Substitutions in an antibody Fv modeled against ribosomal protein bL27

The binder covers a surface of large ribosomal subunit protein bL27 made of short strands and the loops between them, reaching to the C-terminal tail. Hydrophobic side chains lie there among charged and polar ones. The binder is an antibody Fv of 240 residues. All structures here are modeled, and every verdict on binding is computed from those models, not measured.

Target sequence: MAHKKGQGASRNGRDSESKRLGLKVGAGQRVSTGSILVRQRGTKWHPAVNVGRGKDDTLFALVDGIVVMKKTDRTYVSVIPQA

Starting heavy and light chains: VH: QVQLQESGPGLVKPSETLSLTCTVSGGSISSGYYLWGWIRQPPGKGLEWIGSIFSSGITYYNPSLKSRVTISVDTSKNQFSLKMNSMTAADTAVYYCARPGEGIDDSGIRITLSGFAYWGQGTLVTVSS VL: QSALTQPPSVSGAPGQRVAISCTGSSANIGAFNDVHWYQQLPRTAPKLLIYGSDERPSGVPDRFSGSQSGTSASLVITGLQPEDEADYFCQSLDSSLKAWVFGTGTKVTVL

A model of the two together, with the target as the first chain:
């Protein structure tokens, strides 16, 4: 892909849209209560232990803790309480 | 089914310390990753979350009460407890212990259903001189 | 301490529809998009009625439904029955306080 149409500029004024979707944390990352873990359209990531799901399928931490992910036929996100 | 039951004194004098215990049966406090909660309700009024505890002893408190509340767990007795210092008439309430709901999804993964699904019967604590 | 705001009371005749509003803020309902609802019959412990804004636990009739938009949520009871006369509380997590917050409560009266 040779051409670059302003890749140095903000993403065409649409940066907030692209940056608002997707995984916001990694496995092993410490999060606080209320942290958004995933913004998604649909259920690419699924809530498991101590993770809540909003109507738009946003996943958020219910407690302070460490992010744990388990992949089976789908990916589950949990938060495990840690001191 | 998991069952919870509160026990402790129903009458506490002003400035004294309330101590309550929640006994869990039909399940183990050590199993799963639940935050076991204390919630209170003044007569005729709404609900107030006091705090929660994980089986490892990690606690979470309502900031408005944190300075005078201690929650502890004894996994060998399958119990968790509430201690609240400096009681006043405003602390007269029914005190509940509770646990979040759980489920197993289509893939056999344990999940938190959110919300408090299991409640004790409640115990009235009156603060009176 | 912040609470979610609910009307103090609503009423309806048997078979009718009632709706209970739950108004919060960007720190709670607006931040998490989840609201839980509890039914409390007189002199009993609260019962989880709706979780995750619109999910019903096993055993809760489908005449109870929840929804959420923006910083507010709603519980709707259709086909109102005499046994639905109770207090109803909403609940959400407040990320600023790092605390569960409950609504002020709504008494449903069946006429």

Numbering runs sequentially along each chain, not by an antibody scheme. Binder residues are marked heavy or light. Each candidate is made from, and compared with, the parent sequence, meaning the best design so far.

Candidate 1 is light L93V, in CDR-L3, where the leucine rests against target T33 and L62. Predicted binding is reduced. The model cannot place this variant with confidence, so its contacts are unknown. Valine is shorter and branches nearer the backbone, and may fit this spot less well.

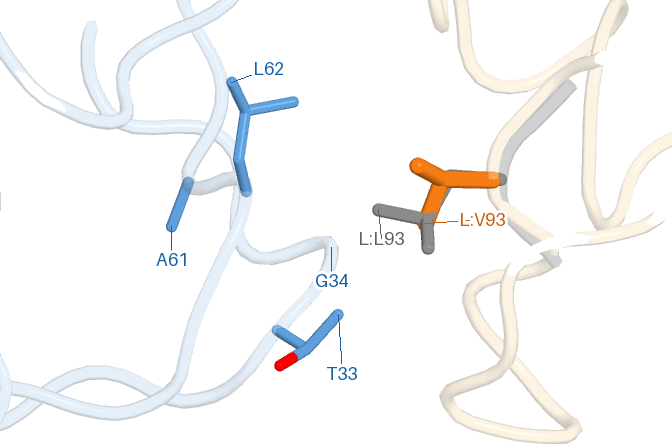
Light L93V is laid onto the parent's pose near target T33 and L62, with the old side chain gray, the new one orange and target residues blue. In every panel, a dashed line is a polar contact in that particular model; only those that persist from model to model count as bonds in the text.

Candidate 2 combines heavy I111G + light N33L. The CDR-H3 isoleucine lies against target A48, and the CDR-L1 asparagine only grazes target G54 and K55. The pair is predicted to be deleterious. No reliable pose emerges; lost hydrophobic contact or added bulk in CDR-L1 could be responsible, but the two cannot be separated.

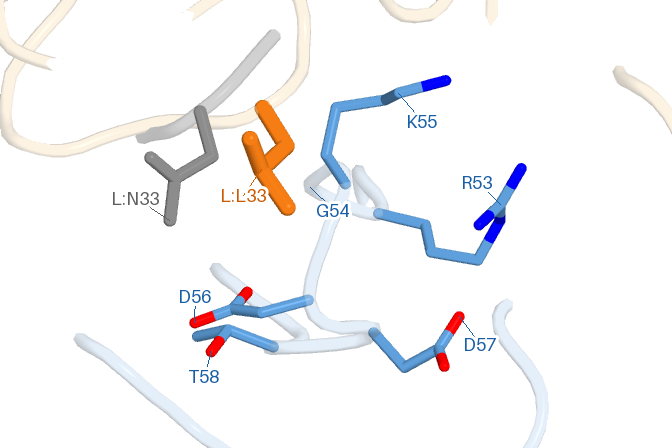
Light N33L is overlaid on the parent's pose beside target G54, K55 and D56.

Candidate 3 is heavy Y33F. This CDR-H1 tyrosine contacts target V49 and I80 and makes a backbone hydrogen bond with target N50. Predicted binding falls, and the complex becomes uncertain. Only the hydroxyl is removed, which suggests that it matters, though the parent's contacts do not show how.

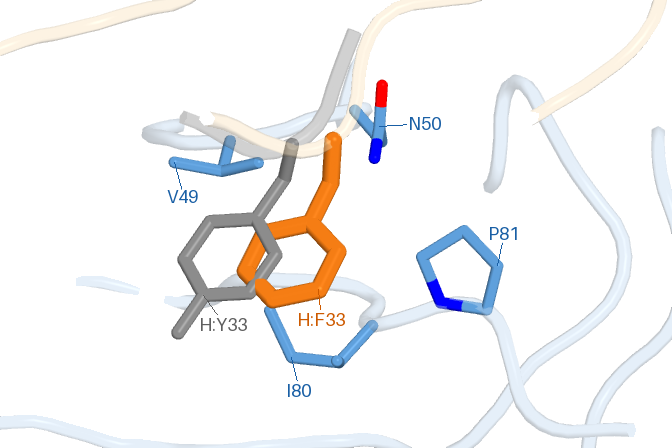
Heavy Y33F is shown with target V49, N50, I80 and P81.

Candidate 4 makes heavy F54L in CDR-H2, where the ring sits on target P81. This substitution is predicted to be deleterious and yields no dependable pose. Aromatic faces stack well against proline, an interaction that leucine probably cannot replace.

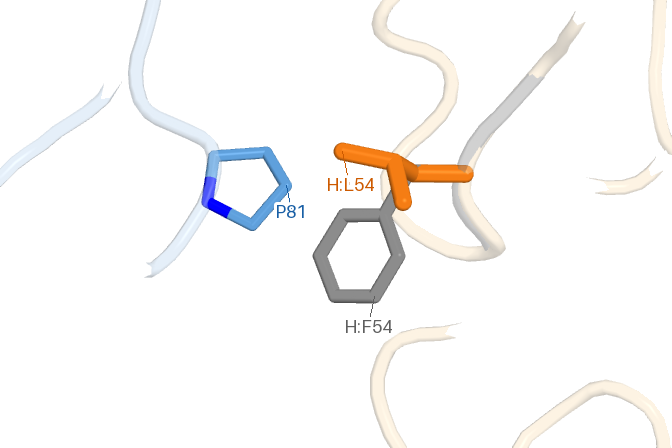
Heavy F54L is placed on the parent's pose next to target P81.

Candidate 5 is heavy T112D. The CDR-H3 threonine pairs backbone to backbone with target A48 and hydrogen bonds to the backbone of target N50. Predicted binding is reduced, with the pose unresolved. A carboxylate may be costly to shield from water so close to the target's main chain.

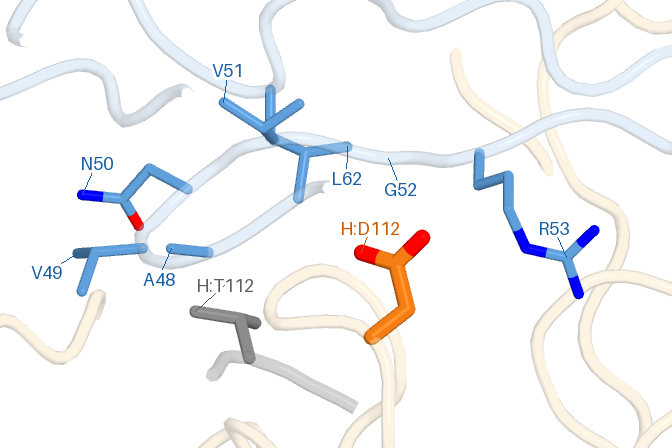
Heavy T112D is superimposed on the parent's pose near target A48, V49 and N50.

Candidate 6 joins heavy I58Y + heavy R110W. The CDR-H2 isoleucine lies along target P81, Q82 and A83, while the CDR-H3 arginine brushes target A48 and V49. Together they lower predicted binding. With no trustworthy pose, neither new aromatic ring can be singled out.

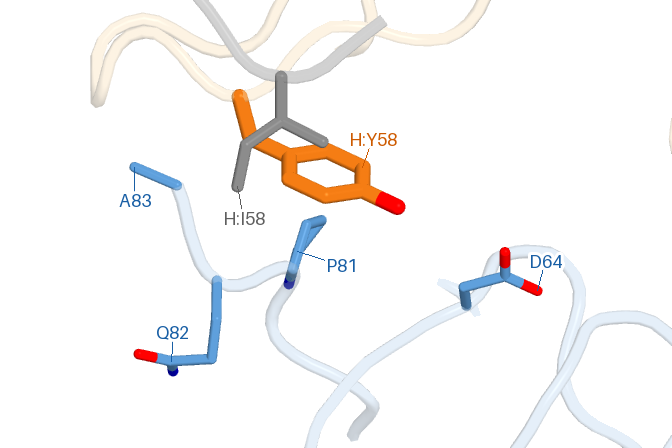
Heavy I58Y appears with target D64, P81, Q82 and A83.

Candidate 7 is heavy S114G + light L93F. The CDR-H3 serine has marginal contact with target L62, and the leucine meets target T33 and L62. The combination is predicted to be deleterious, and its placement is uncertain. Alongside candidate 1, this could mean that light position 93 prefers leucine's shape, although the glycine may instead loosen CDR-H3.

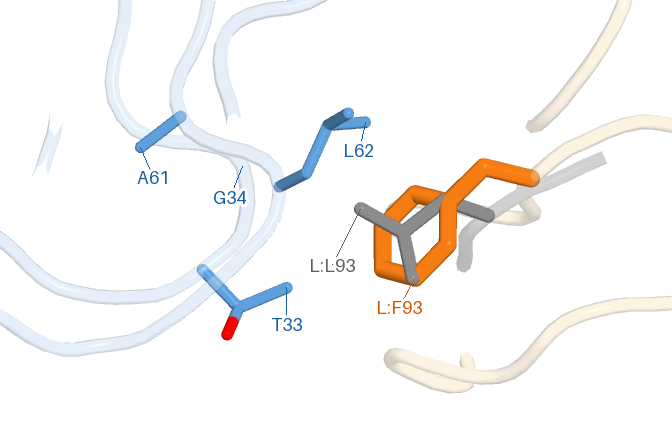
Light L93F is drawn beside target T33, G34, A61 and L62.

Candidate 8 is heavy Y33K, replacing the ring that contacts target V49 and I80. Predicted binding is reduced, and the model settles on no clear complex. A flexible cation is a poor match for those hydrophobic neighbors. Since phenylalanine also loses ground, the position seems to favor both ring and hydroxyl.

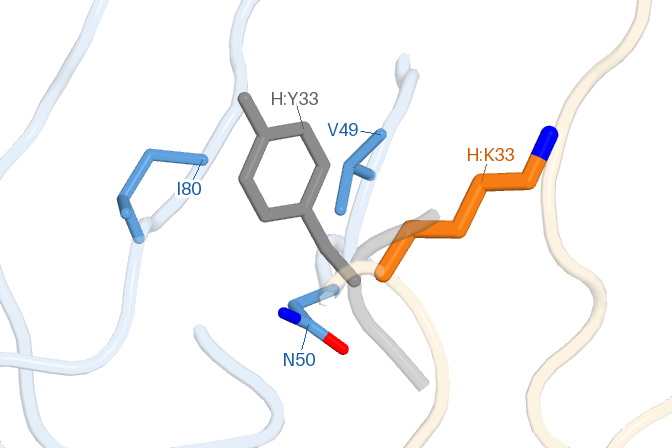
Heavy Y33K is laid onto the parent's pose by target V49, N50 and I80.

Candidate 9 is light G52D, at a CDR-L2 glycine with no persistent target contact. It is predicted to be deleterious and leaves the pose in doubt. The contacts offer no explanation.

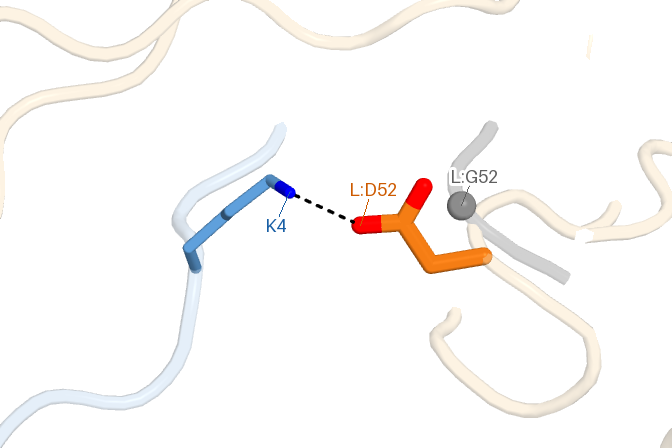
Light G52D is shown with target K4.

Candidate 10 is light N33G, removing the side chain that skims target G54 and K55. Predicted binding is improved, and this becomes the parent sequence. The glycine stays at the edge of the same residues, but light G30 and light F32 gain backbone hydrogen bonds with target K55. Light L93 gains contact with target F60, while light K98 no longer packs against target T33. Glycine probably lets CDR-L1 settle against the target strand, which the leucine in candidate 2 may not allow.

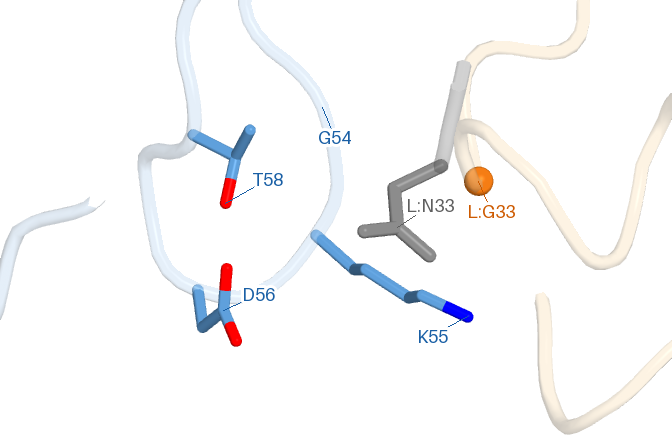
Light N33G is pictured near target G54, K55, D56 and T58.

Candidate 11 is light D34Y, at a CDR-L1 aspartate that now lies against target F60. The substitution is predicted to be strongly beneficial and is carried forward. Tyrosine covers target G52, F60 and L62. Light F32 also reaches target I36 and T58, and light L93 packs against target L62, though heavy Y33 and heavy T112 each give up a hydrogen bond with target N50. The likely gain is an aromatic ring in place of a charge on a hydrophobic patch, where the target's glycine leaves room for close approach.

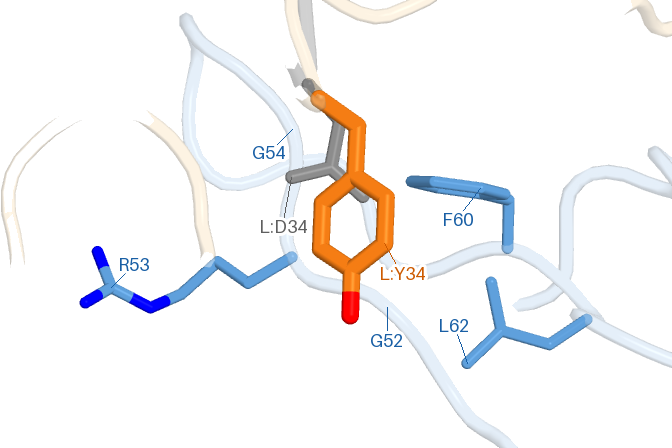
Light D34Y is shown among target G52, R53, F60 and L62.

Candidate 12 pairs heavy I58F + heavy L113Q. The isoleucine runs along target P81, Q82 and A83, and the CDR-H3 leucine has no lasting target contact. Predicted binding is improved, so both substitutions enter the parent sequence. The phenylalanine lies against target D64 instead, and the glutamine just reaches target L62. Heavy Y33 recovers its bond with target N50 and meets target P81, and heavy S56 contacts target A83. Heavy Y60 loses target V63, and light F32 loses target I36 and T58. A better seating of the target's tail may explain the gain, but neither substitution can be credited alone.

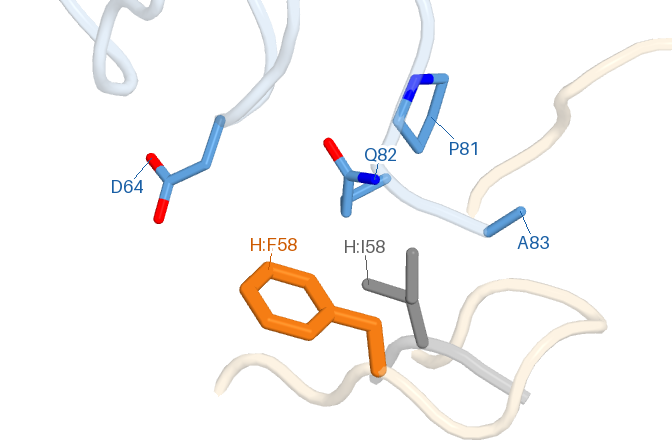
Heavy I58F is drawn with target D64, P81, Q82 and A83.

Candidate 13 is light F32H. This CDR-L1 ring touches target G34 and F60, and its backbone bonds to that of target K55. Predicted binding is reduced. Histidine keeps the bond and the F60 contact but loses target G34, and several heavy-chain contacts shift. A smaller, more polar ring probably covers the patch less well.

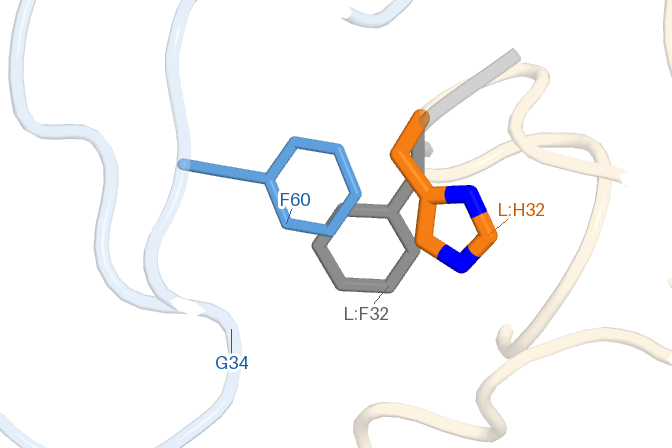
Light F32H is shown beside target G34 and F60.

Candidate 14 is heavy F58I + light Y34D, restoring two starting residues. The phenylalanine contacts target D64, and the tyrosine spans target G52, F60 and L62. Predicted binding is greatly reduced. Isoleucine returns to target P81 and Q82, aspartate retains only target F60, and heavy Y33, S56 and S114 lose contacts. Candidate 11 suggests that removing the tyrosine accounts for much of the drop, though the shares are not isolated here.

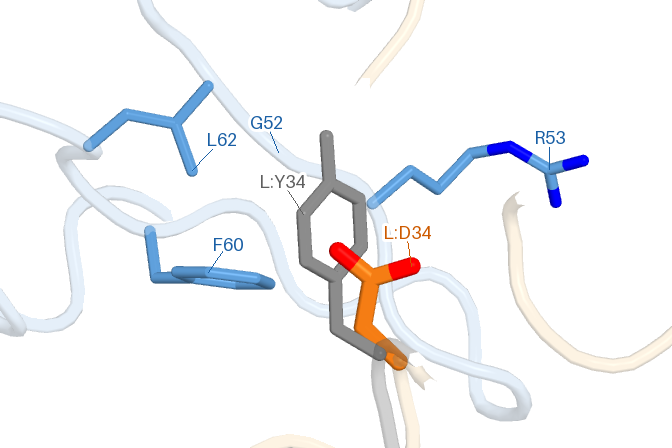
Light Y34D appears with target G52, R53, F60 and L62.

Candidate 15 is light A31E + light F32V. The alanine grazes target K55, and the phenylalanine touches target G34 and F60. The pair is predicted to be deleterious. Glutamate forms no salt bridge with target K55, while valine keeps the backbone bond and the F60 contact but misses target G34. That loss echoes candidate 13, although the glutamate may contribute too.

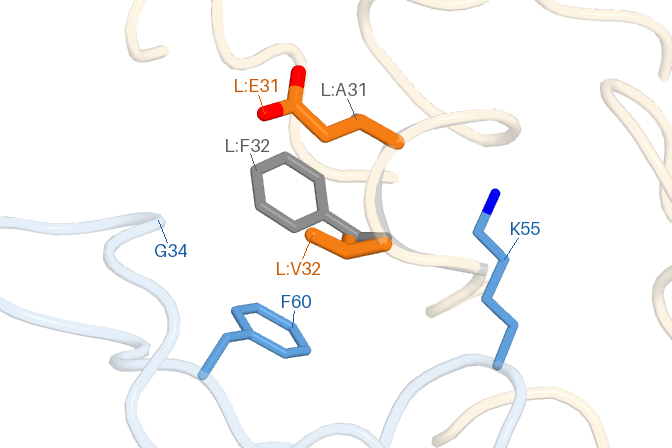
Light F32V and light A31E are drawn near target G34, K55 and F60.

Candidate 16 is light K98F, at a CDR-L3 lysine with only faint contact to target S32 and T33. Predicted binding drops sharply. The phenylalanine finds no stable partner, which does little to explain so large an effect. The lysine forms a salt bridge with target D64 in the starting model, so its charge may still matter.

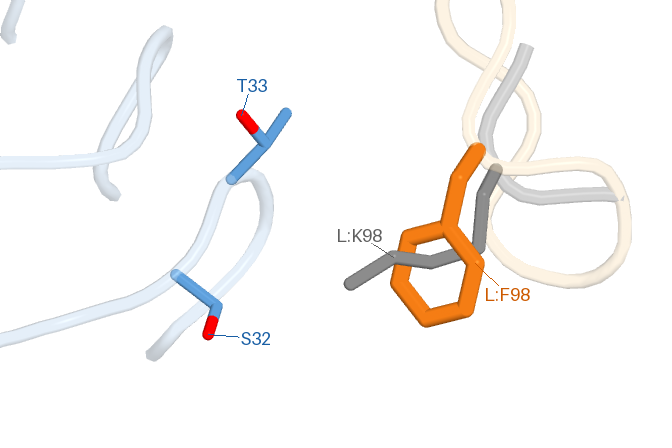
Light K98F is shown with target S32 and T33.

Candidate 17 is heavy S114W, where the serine now rests on target L62. It is predicted to be strongly deleterious. Tryptophan touches both target G52 and L62, but heavy S107 loses its hydrogen bond to target D73, light G30 its bond to target K55, and light E55 its salt bridge with target R53. The bulky ring probably crowds the patch that light Y34 already covers and displaces the surrounding loops.

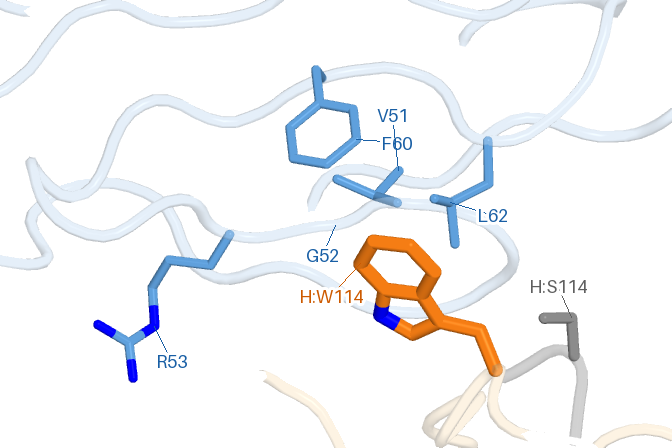
Heavy S114W is pictured among target G52, R53, F60 and L62.

Candidate 18 is heavy F54K, replacing the ring on target P81. Predicted binding is much reduced. Lysine still touches the proline, but heavy Y33 loses its bond with target N50 and its contact with target P81, and heavy S56 leaves target A83. Taken with the leucine result, this suggests that an aromatic face holds the tail in place.

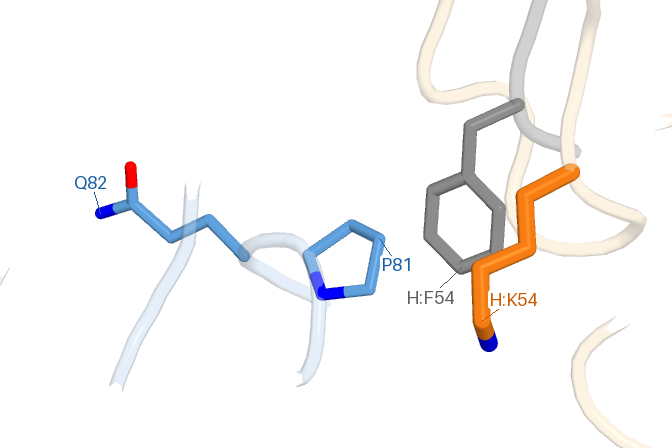
Heavy F54K is shown next to target P81 and Q82.

The best design is candidate 12, carrying heavy I58F + heavy L113Q + light N33G + light D34Y. Its predicted binding is greatly improved over the start, and its interface is modeled with confidence.

Final heavy and light chains: VH: QVQLQESGPGLVKPSETLSLTCTVSGGSISSGYYLWGWIRQPPGKGLEWIGSIFSSGFTYYNPSLKSRVTISVDTSKNQFSLKMNSMTAADTAVYYCARPGEGIDDSGIRITQSGFAYWGQGTLVTVSS VL: QSALTQPPSVSGAPGQRVAISCTGSSANIGAFGYVHWYQQLPRTAPKLLIYGSDERPSGVPDRFSGSQSGTSASLVITGLQPEDEADYFCQSLDSSLKAWVFGTGTKVTVL

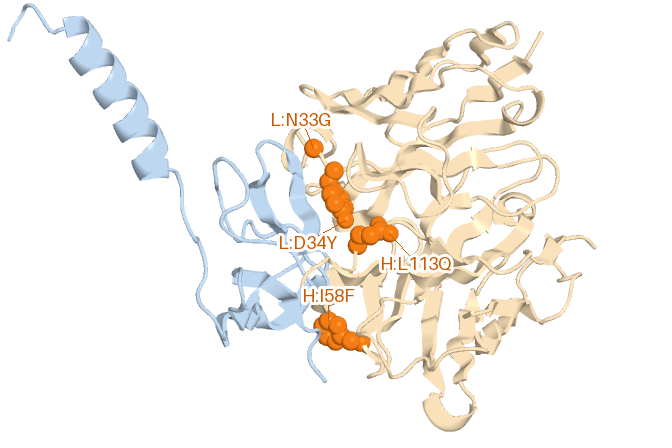
The whole final complex shows the target in pale blue, the binder in pale orange and the side chains that differ from the start as orange spheres.

For this target, the predictions favor aromatic cover on two hydrophobic patches. Around target G52, F60 and L62, they favor tyrosine at light 34, flanked by phenylalanine at light 32, leucine at light 93 and a small residue at heavy 114. Around target V49, I80 and P81, they favor tyrosine at heavy 33 and phenylalanine at heavy 54. Heavy F58 and heavy Q113 are supported only as a pair.

Polar contacts frame these patches. Glycine at light 33 appears to let CDR-L1 bond with target K55, and heavy T112 bonds with target A48 and N50. In the final model, light E55 pairs with target R53 and heavy D105 and D106 with target R74, though these acidic residues are never varied. The predictions disfavor charges on the hydrophobic patches, smaller replacements for the rings at light 32 and heavy 54, bulk at heavy 114, and aspartate at heavy 112. They also favor keeping light G52 and light K98, even though neither makes much direct contact.